# Designing a minibinder against a bacterial transposase

The target was a bacterial transposase, with this sequence: MTQRPWSKLQREIYDLLTPTINLQIHCTRYPMRSQNGGSTDLPRYWITLDKNVIWDYPKDFIAGNAGVRNFHGETCWYPYLTDICSISDLLREYIDTPKAELLTKQFTSDKWGVVNILRAADRRIGMRRLDQLRRKTHNIAALKIIARRSE

The starting minibinder had this sequence: SEQEAFNNFVDAIHQLKKNMSGRQFRAFVRRFQRGGMTLEDFREILREALPGAGISERSIERMARALAALHERYQRDVAENQANQ

All structures and binding outcomes here were computed predictions, and none was measured in an experiment.

## Helix 4 and the other contact helices

The first design carried the binder substitutions Ile13Ser/Asp77Phe, and its predicted binding deteriorated. Phe77 kept the contact that Asp77 had made with target Trp112 and added target Tyr57. In helix 1, Ser13 still lay against target Thr40, but nearby Lys17 lost its hydrogen bond to that threonine. Shrinking the isoleucine may have loosened this patch, although neither substitution was tested alone. The starting sequence remained the current lead.

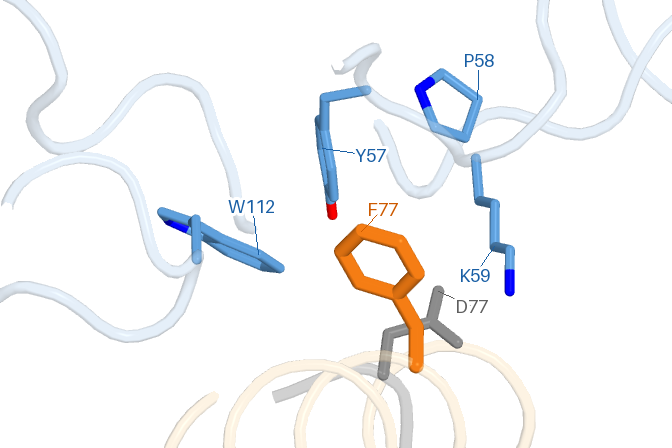
Asp77Phe beside target Tyr57 and Trp112, with the old side chain gray, the new one orange and target residues blue. In every panel, a dashed line is a polar contact in that particular model; the description keeps to bonds found in a majority of the models.

With Asp77Pro/Gln85Leu, the binder was predicted to hold the target far less firmly. Asp77 had rested on target Trp112, and terminal Gln85 had hydrogen-bonded to target Asp110 and Thr137. The variant could not be placed reliably on the target, so its contacts were unknown. Proline lacks the backbone NH that a helix needs, making disruption of helix 4 a plausible cause.

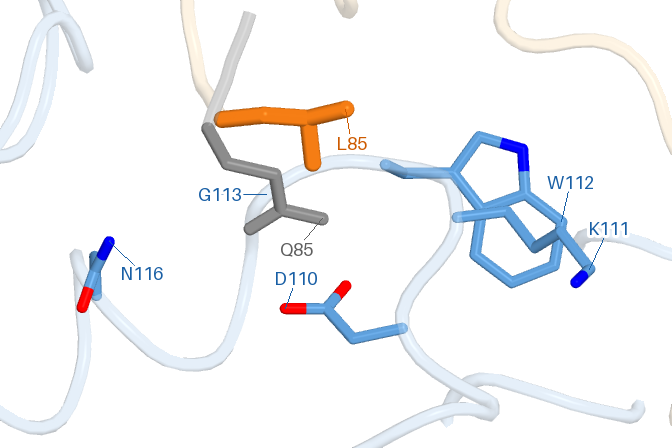
Gln85Leu near target Asp110, Lys111 and Trp112.

Predicted binding after Asn7Asp/Gln33Glu: improved. In helix 2, Gln33 had only grazed the target. Glu33 lay against target Thr82 and hydrogen-bonded to Thr82, Ser86 and the backbone of Asp83, as suits a carboxylate among hydroxyl and NH groups. In helix 1, Asp7 gave up a hydrogen bond to the side chain of target Gln35 but kept the one to its backbone. The new bonds suggested that Glu33 drove the gain, without proving it. Both substitutions entered the current lead.

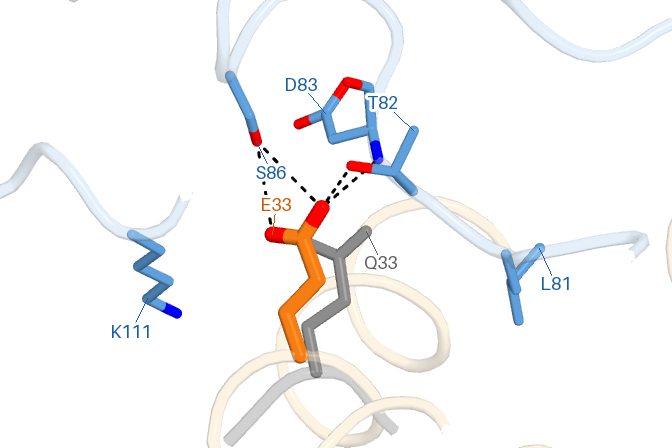
Gln33Glu with target Thr82, Asp83, Ser86 and Lys111.

Modelled binding after Arg73Trp deteriorated. Arg73, in helix 4, had lain against target Tyr78. The tryptophan met target Tyr80 instead, while binder Tyr74 lost its own contact with Tyr80. The rigid ring seemed to displace a neighbor rather than enlarge the interface, and Arg73 was kept.

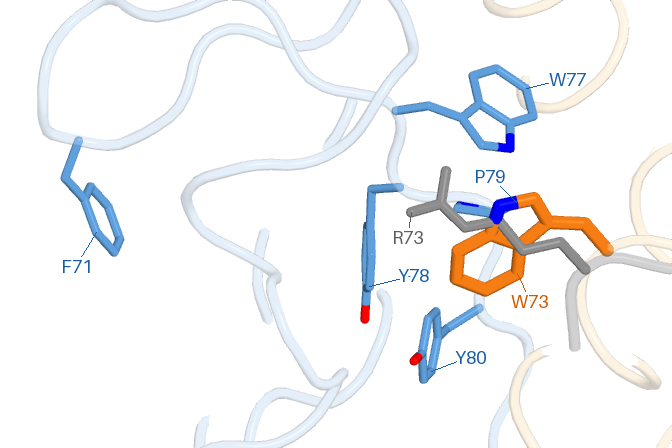
Arg73Trp near target Tyr78, Pro79 and Tyr80.

## The faces of helices 1 and 2

With His14Asp, the binder was predicted to hold the target more firmly. Like histidine, this helix 1 aspartate touched target Gly38 and Ser39 and hydrogen-bonded to the Ser39 backbone, so its own contacts did not explain the gain. Farther along, binder Phe6 and Phe9 picked up target Tyr78, and Phe9 traded target Pro79 for Met32. A slight reseating of the helix or the new negative charge may have helped. Asp14 joined the current lead.

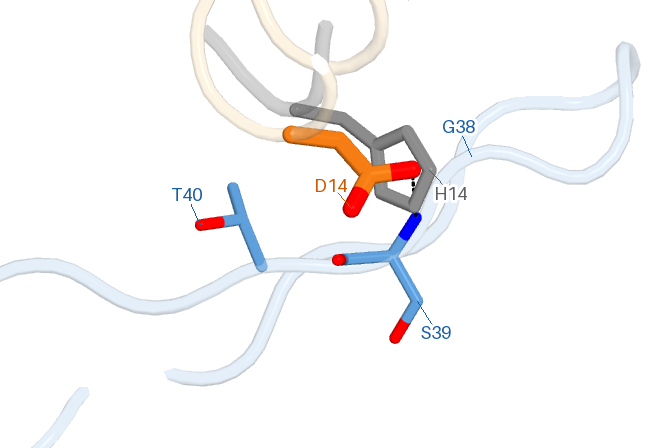
His14Asp beside target Gly38, Ser39 and Thr40.

Computed binding after Phe6Met/Val10Ile: reduced. Met6 kept the phenylalanine's contacts with target Met32 and Tyr78. Ile10 covered target Met32, Arg33 and Ser34 as valine had, and also reached Ser39. Binder Phe9, however, lost Met32 and Tyr78. All these side chains were hydrophobic, so their shape probably mattered, and the pair was dropped.

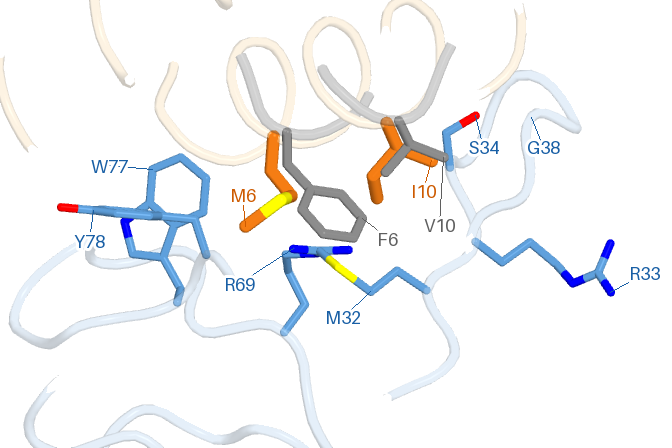
Val10Ile and Phe6Met with target Met32, Arg33, Ser34 and Tyr78.

Predicted binding improved after Phe25Tyr/Phe32Thr. Both positions lay in helix 2. Tyr25 brushed target Leu42 as well as the Leu81 that Phe25 had skimmed, and Thr32 touched Leu81 just as Phe32 had. These nearly unchanged contacts did not account for the result, though they showed that position 32 could reach Leu81 without a ring. Both substitutions were carried into the current lead.

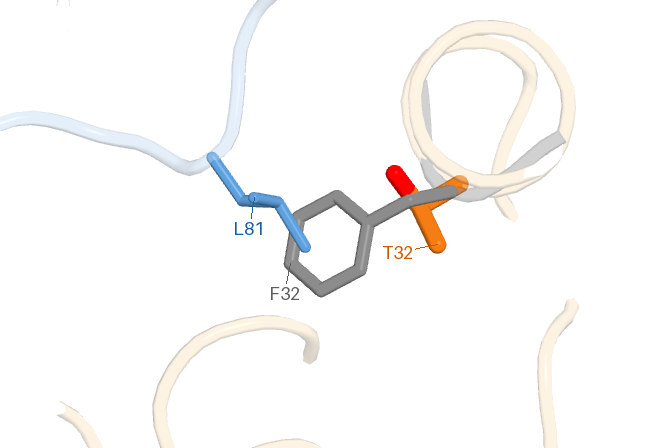
Phe32Thr beside target Leu81.

## Hydrophobic contacts and their polar rim

With Leu70Val, the binder was expected to hold the target about as firmly as the current lead did. Leu70, in helix 4, had touched target Tyr78 and Tyr80, whereas the shorter valine touched Pro79. Binder Phe9 shifted from target Tyr78 to Pro79 and Leu81. One set of nonpolar contacts apparently replaced another at little cost, and Leu70 stayed.

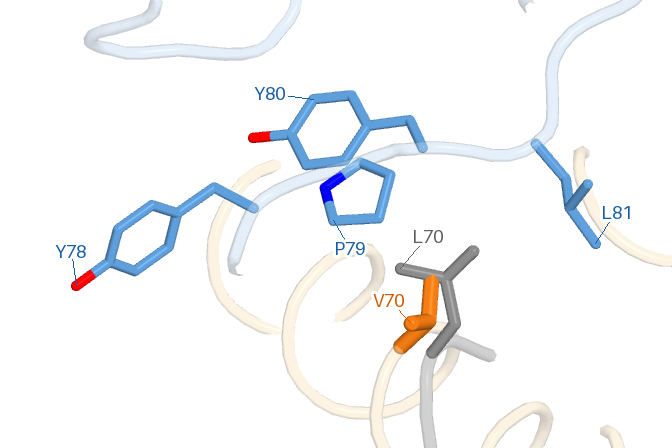
Leu70Val with target Tyr78, Pro79, Tyr80 and Leu81.

Predicted binding after Val10Ser/Arg30Phe: greatly reduced. Val10 had covered target Met32, Arg33, Ser34 and Ser39, while serine only skimmed Ser34 and Gly38. Arg30, in helix 2, had formed salt bridges with target Asp83 and Asp89, and phenylalanine found no lasting partner. Binder Asp14 also lost its hold on target Ser39. Either the lost nonpolar cover or the lost charge pairing could have been costly, and neither substitution was kept.

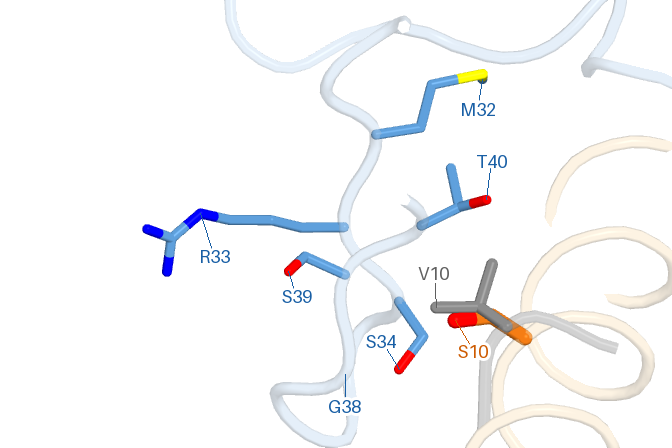
Val10Ser near target Met32, Arg33, Ser34 and Gly38.

Modelled binding deteriorated after Asp7Gln/Gln82Tyr. Gln7 preserved the aspartate's contacts with target Ser34 and Gln35, including the backbone hydrogen bond, but binder Gln3 slipped off Gln35. In helix 4, Gln82 had been marginally close to target Asp110 and Lys111, and Tyr82 only grazed Lys111. Such small differences left the cause unclear, and the current lead stood.

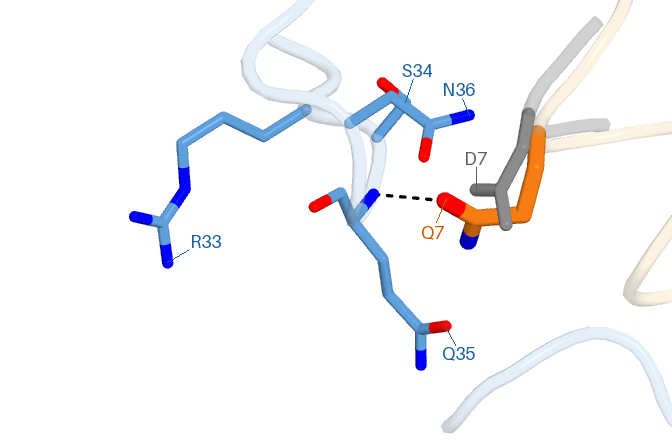
Asp7Gln beside target Ser34, Gln35 and Asn36.

With Tyr25Arg, the binder was predicted to hold the target less firmly. Tyrosine had lightly touched target Leu42 and Leu81, but arginine made no persistent contact. Binder Asp14 and Lys17 also lost hydrogen bonds to the backbones of target Ser39 and Asp41. A charged side chain probably suited this leucine patch poorly, and Tyr25 may have helped to position helix 1. It was retained.

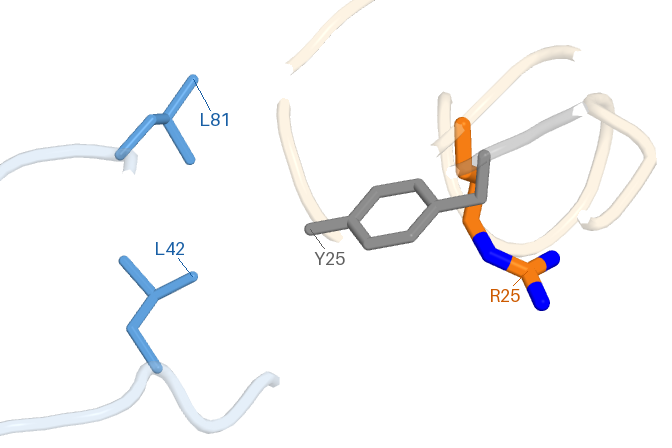
Tyr25Arg near target Leu42 and Leu81.

Computed binding after Phe6Thr/Leu70Phe: reduced. The Phe6 ring had spanned target Met32, Val68, Cys76 and Tyr78, of which threonine reached only Val68. Phe70 kept target Tyr78 and exchanged Tyr80 for Pro79. Since position 70 had already tolerated a change, the loss of the ring at position 6 was the likelier cause. The pair was discarded.

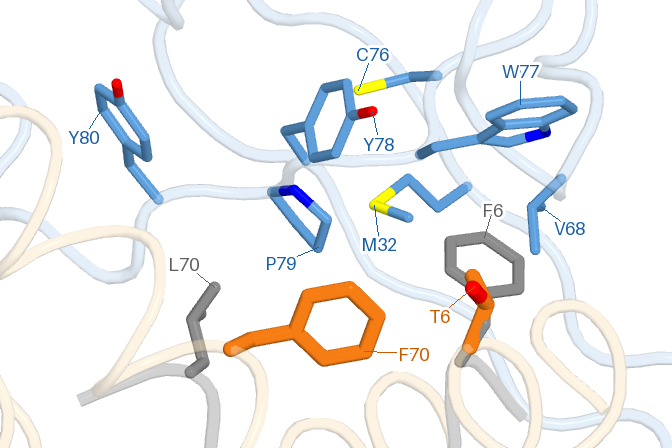
Phe6Thr and Leu70Phe with target Met32, Val68, Cys76, Tyr78 and Pro79.

## Charged side chains across the interface

Predicted binding after Glu33Asp deteriorated. Glu33 had touched target Thr82 and hydrogen-bonded to Ser86 and the Asp83 backbone. Aspartate lost these interactions and instead formed a salt bridge and a backbone hydrogen bond with target Lys111. The charge was unchanged, so the extra methylene of glutamate appeared necessary to reach the better site. Glu33 stayed.

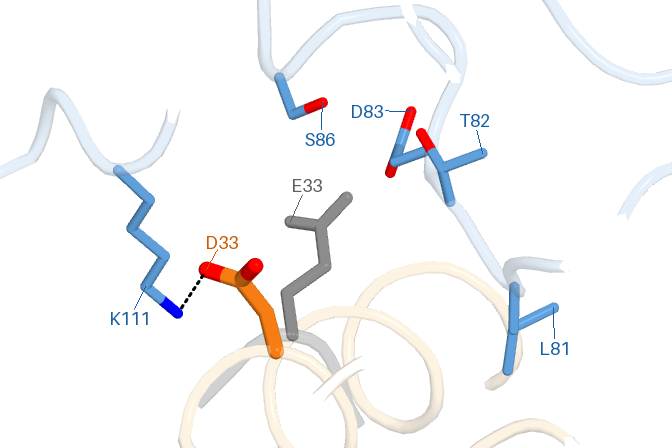
Glu33Asp with target Thr82, Asp83, Ser86 and Lys111.

With Val29Leu/Asp77Arg, the binder was predicted to hold the target much less firmly. Val29, in helix 2, had fitted against target Leu81, Thr82 and Asp83, but leucine kept only Asp83. By this stage Asp77 lay against target Tyr80 and hydrogen-bonded to it, whereas arginine merely brushed target Asp60. The bond from binder Asp14 to target Ser39 also vanished. Both longer side chains seemed to overshoot their partners, and both were rejected.

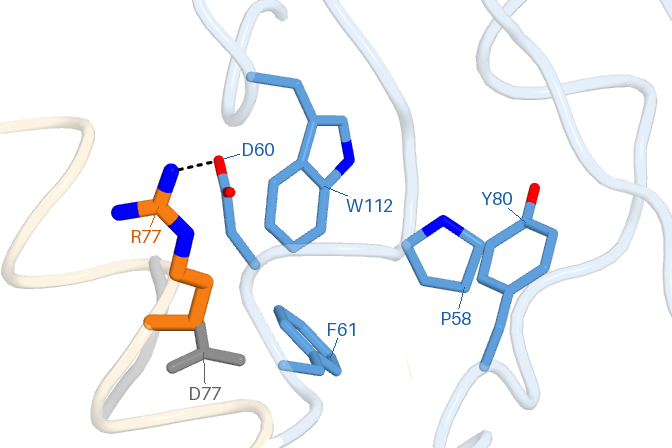
Asp77Arg near target Asp60, Tyr80 and Trp112.

Modelled binding after Asp14Ser/Leu67Trp: sharply reduced. Ser14 reproduced the aspartate's contacts with target Gly38 and Ser39, hydrogen bond included. Leu67, in helix 4, had only grazed target Leu81, and tryptophan made no stable contact. The interface did not explain so large a drop, though the bulky ring might have strained the binder's own core. The current lead was unchanged.

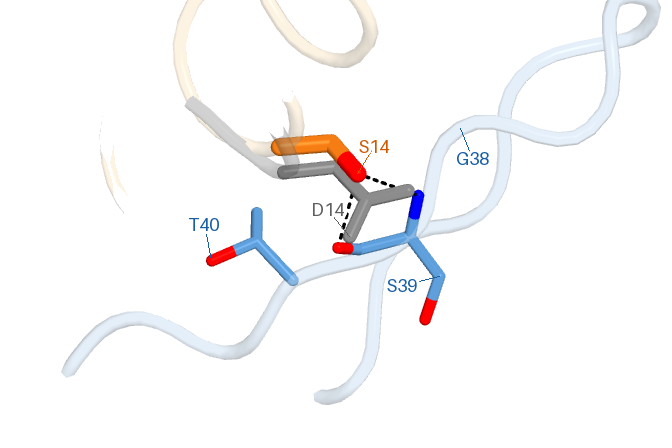
Asp14Ser with target Gly38, Ser39 and Thr40.

Predicted binding after Asp14Ser alone deteriorated. Serine kept the hydrogen bond to the backbone of target Ser39 but no longer sat closely against Gly38 and Ser39. Histidine, serine and aspartate could all make that bond, so the advantage of Asp14 probably lay in its charge or fit, and it was kept. This drop was milder than the preceding one, implying that Trp67 had added a cost of its own.

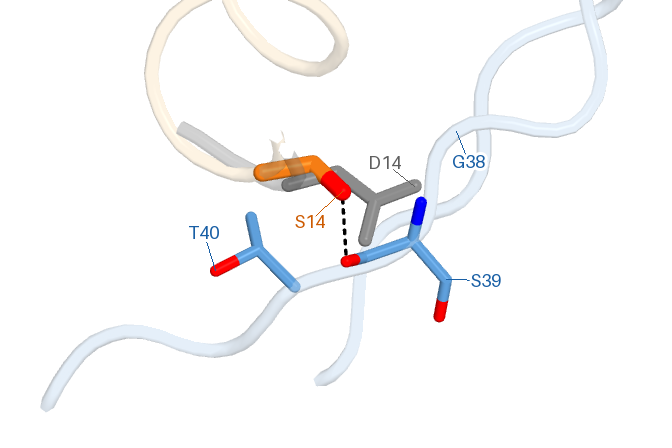
Asp14Ser as a single substitution, beside target Gly38, Ser39 and Thr40.

With Lys17Thr/Val29Arg, the binder was expected to hold the target far less firmly. Despite lying near the like-charged target Arg29, Lys17 had hydrogen-bonded to target Thr40 and the Asp41 backbone and formed a salt bridge with Asp41. Threonine lost all of this. The binder's new Arg29 gained a salt bridge with target Asp83 but gave up Leu81 and Thr82. That ion pair evidently did not offset the losses, and neither substitution was adopted.

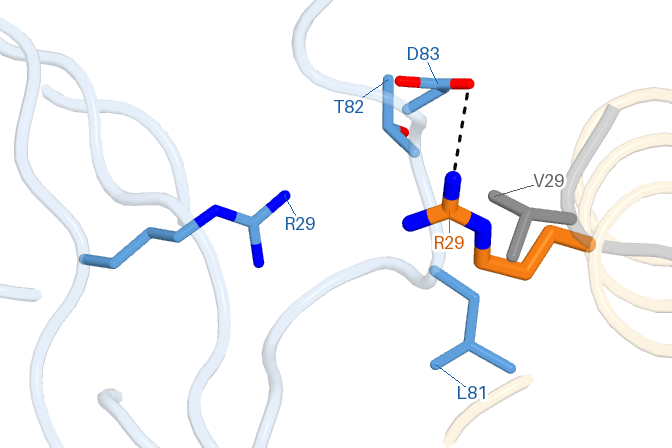
Binder Val29Arg with target Leu81, Thr82 and Asp83.

## Helix 1 and the Thr82 patch

Computed binding after Phe6Asn: reduced. Where the ring had covered target Met32, Val68, Cys76 and Tyr78, asparagine only skimmed the last two. Binder Phe9 also moved from target Tyr78 to Leu81. This single substitution supported the inference that the patch favored a large nonpolar side chain, and Phe6 remained.

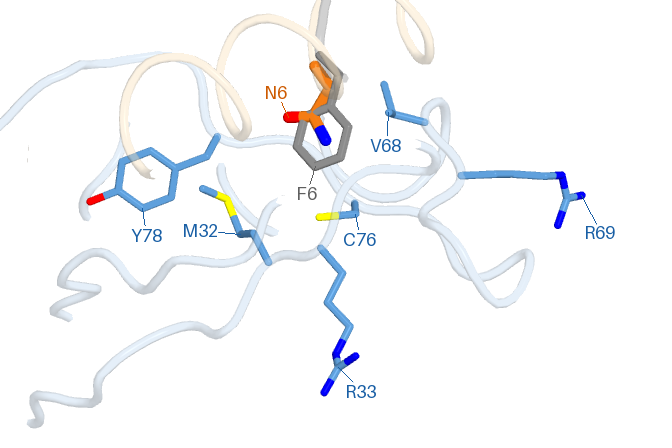
Phe6Asn with target Met32, Val68, Cys76 and Tyr78.

Predicted binding deteriorated greatly after Asp7Glu/Glu33Gln. Glu7 kept the aspartate's contacts with target Ser34 and Gln35, although binder Gln3 lost Gln35, as it had with Gln7. Gln33 lost the hydrogen bonds to target Ser86 and the Asp83 backbone and made only glancing contacts. Glutamine is as long as glutamate, so this suggested that the site needed the carboxylate, though Glu7 may have shared the blame. The pair was not kept.

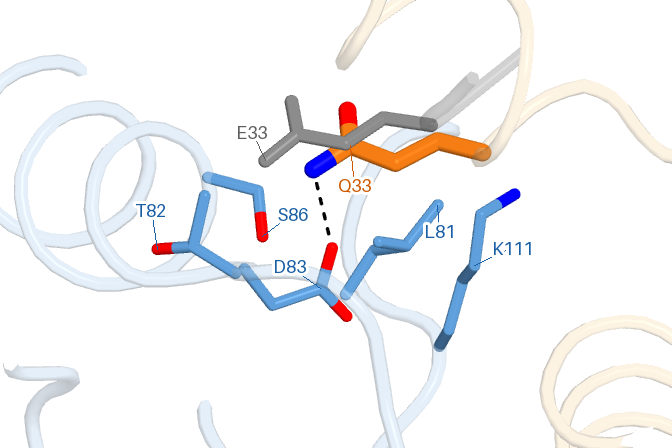
Glu33Gln near target Thr82, Asp83, Ser86 and Lys111.

## The assembled interface

The best design overall carried Asn7Asp/His14Asp/Phe25Tyr/Phe32Thr/Gln33Glu. It was predicted to bind far better than the starting design, and its interface was modelled with confidence.

Its sequence was: SEQEAFDNFVDAIDQLKKNMSGRQYRAFVRRTERGGMTLEDFREILREALPGAGISERSIERMARALAALHERYQRDVAENQANQ

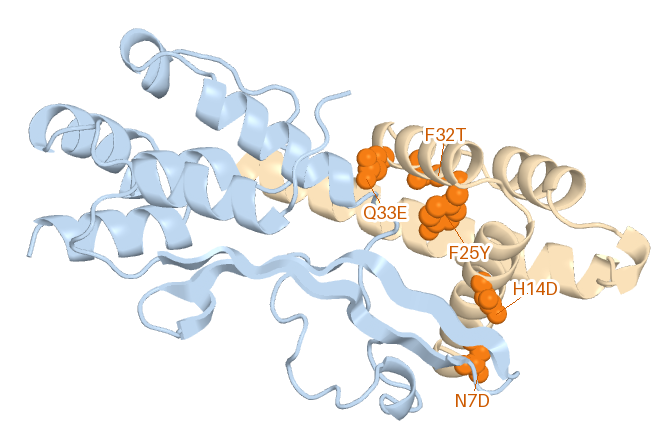
The whole final complex, with the target pale blue, the binder pale orange and the side chains that differ from the start as orange spheres.

Along helix 1, the predictions favored an aromatic ring at position 6 against target Met32, Val68, Cys76 and Tyr78, and a compact hydrophobe, Val10, over target Met32 to Ser34. They favored short acidic side chains at positions 7 and 14, beside the backbones of target Gln35 and Ser39, and Lys17 paired with target Asp41. Along helix 2, they favored an uncharged ring at position 25, Val29 and Thr32 around target Leu81, and Arg30 facing target Asp83 and Asp89. Position 33 did best with both the length and the charge of glutamate, reaching target Thr82, Asp83 and Ser86. In helix 4, Asp77 suited target Tyr80, and position 70 accepted leucine or valine.

The predictions argued against small polar residues at position 6, arginine at 25, a shorter or neutral residue at 33, serine at 14 and tryptophan at 73. Less certainly, because they were tested only in pairs, they also disfavored serine at 10, longer side chains at 7 and 29, removing the positive charge at 17 or 30, tryptophan at 67 and proline within helix 4.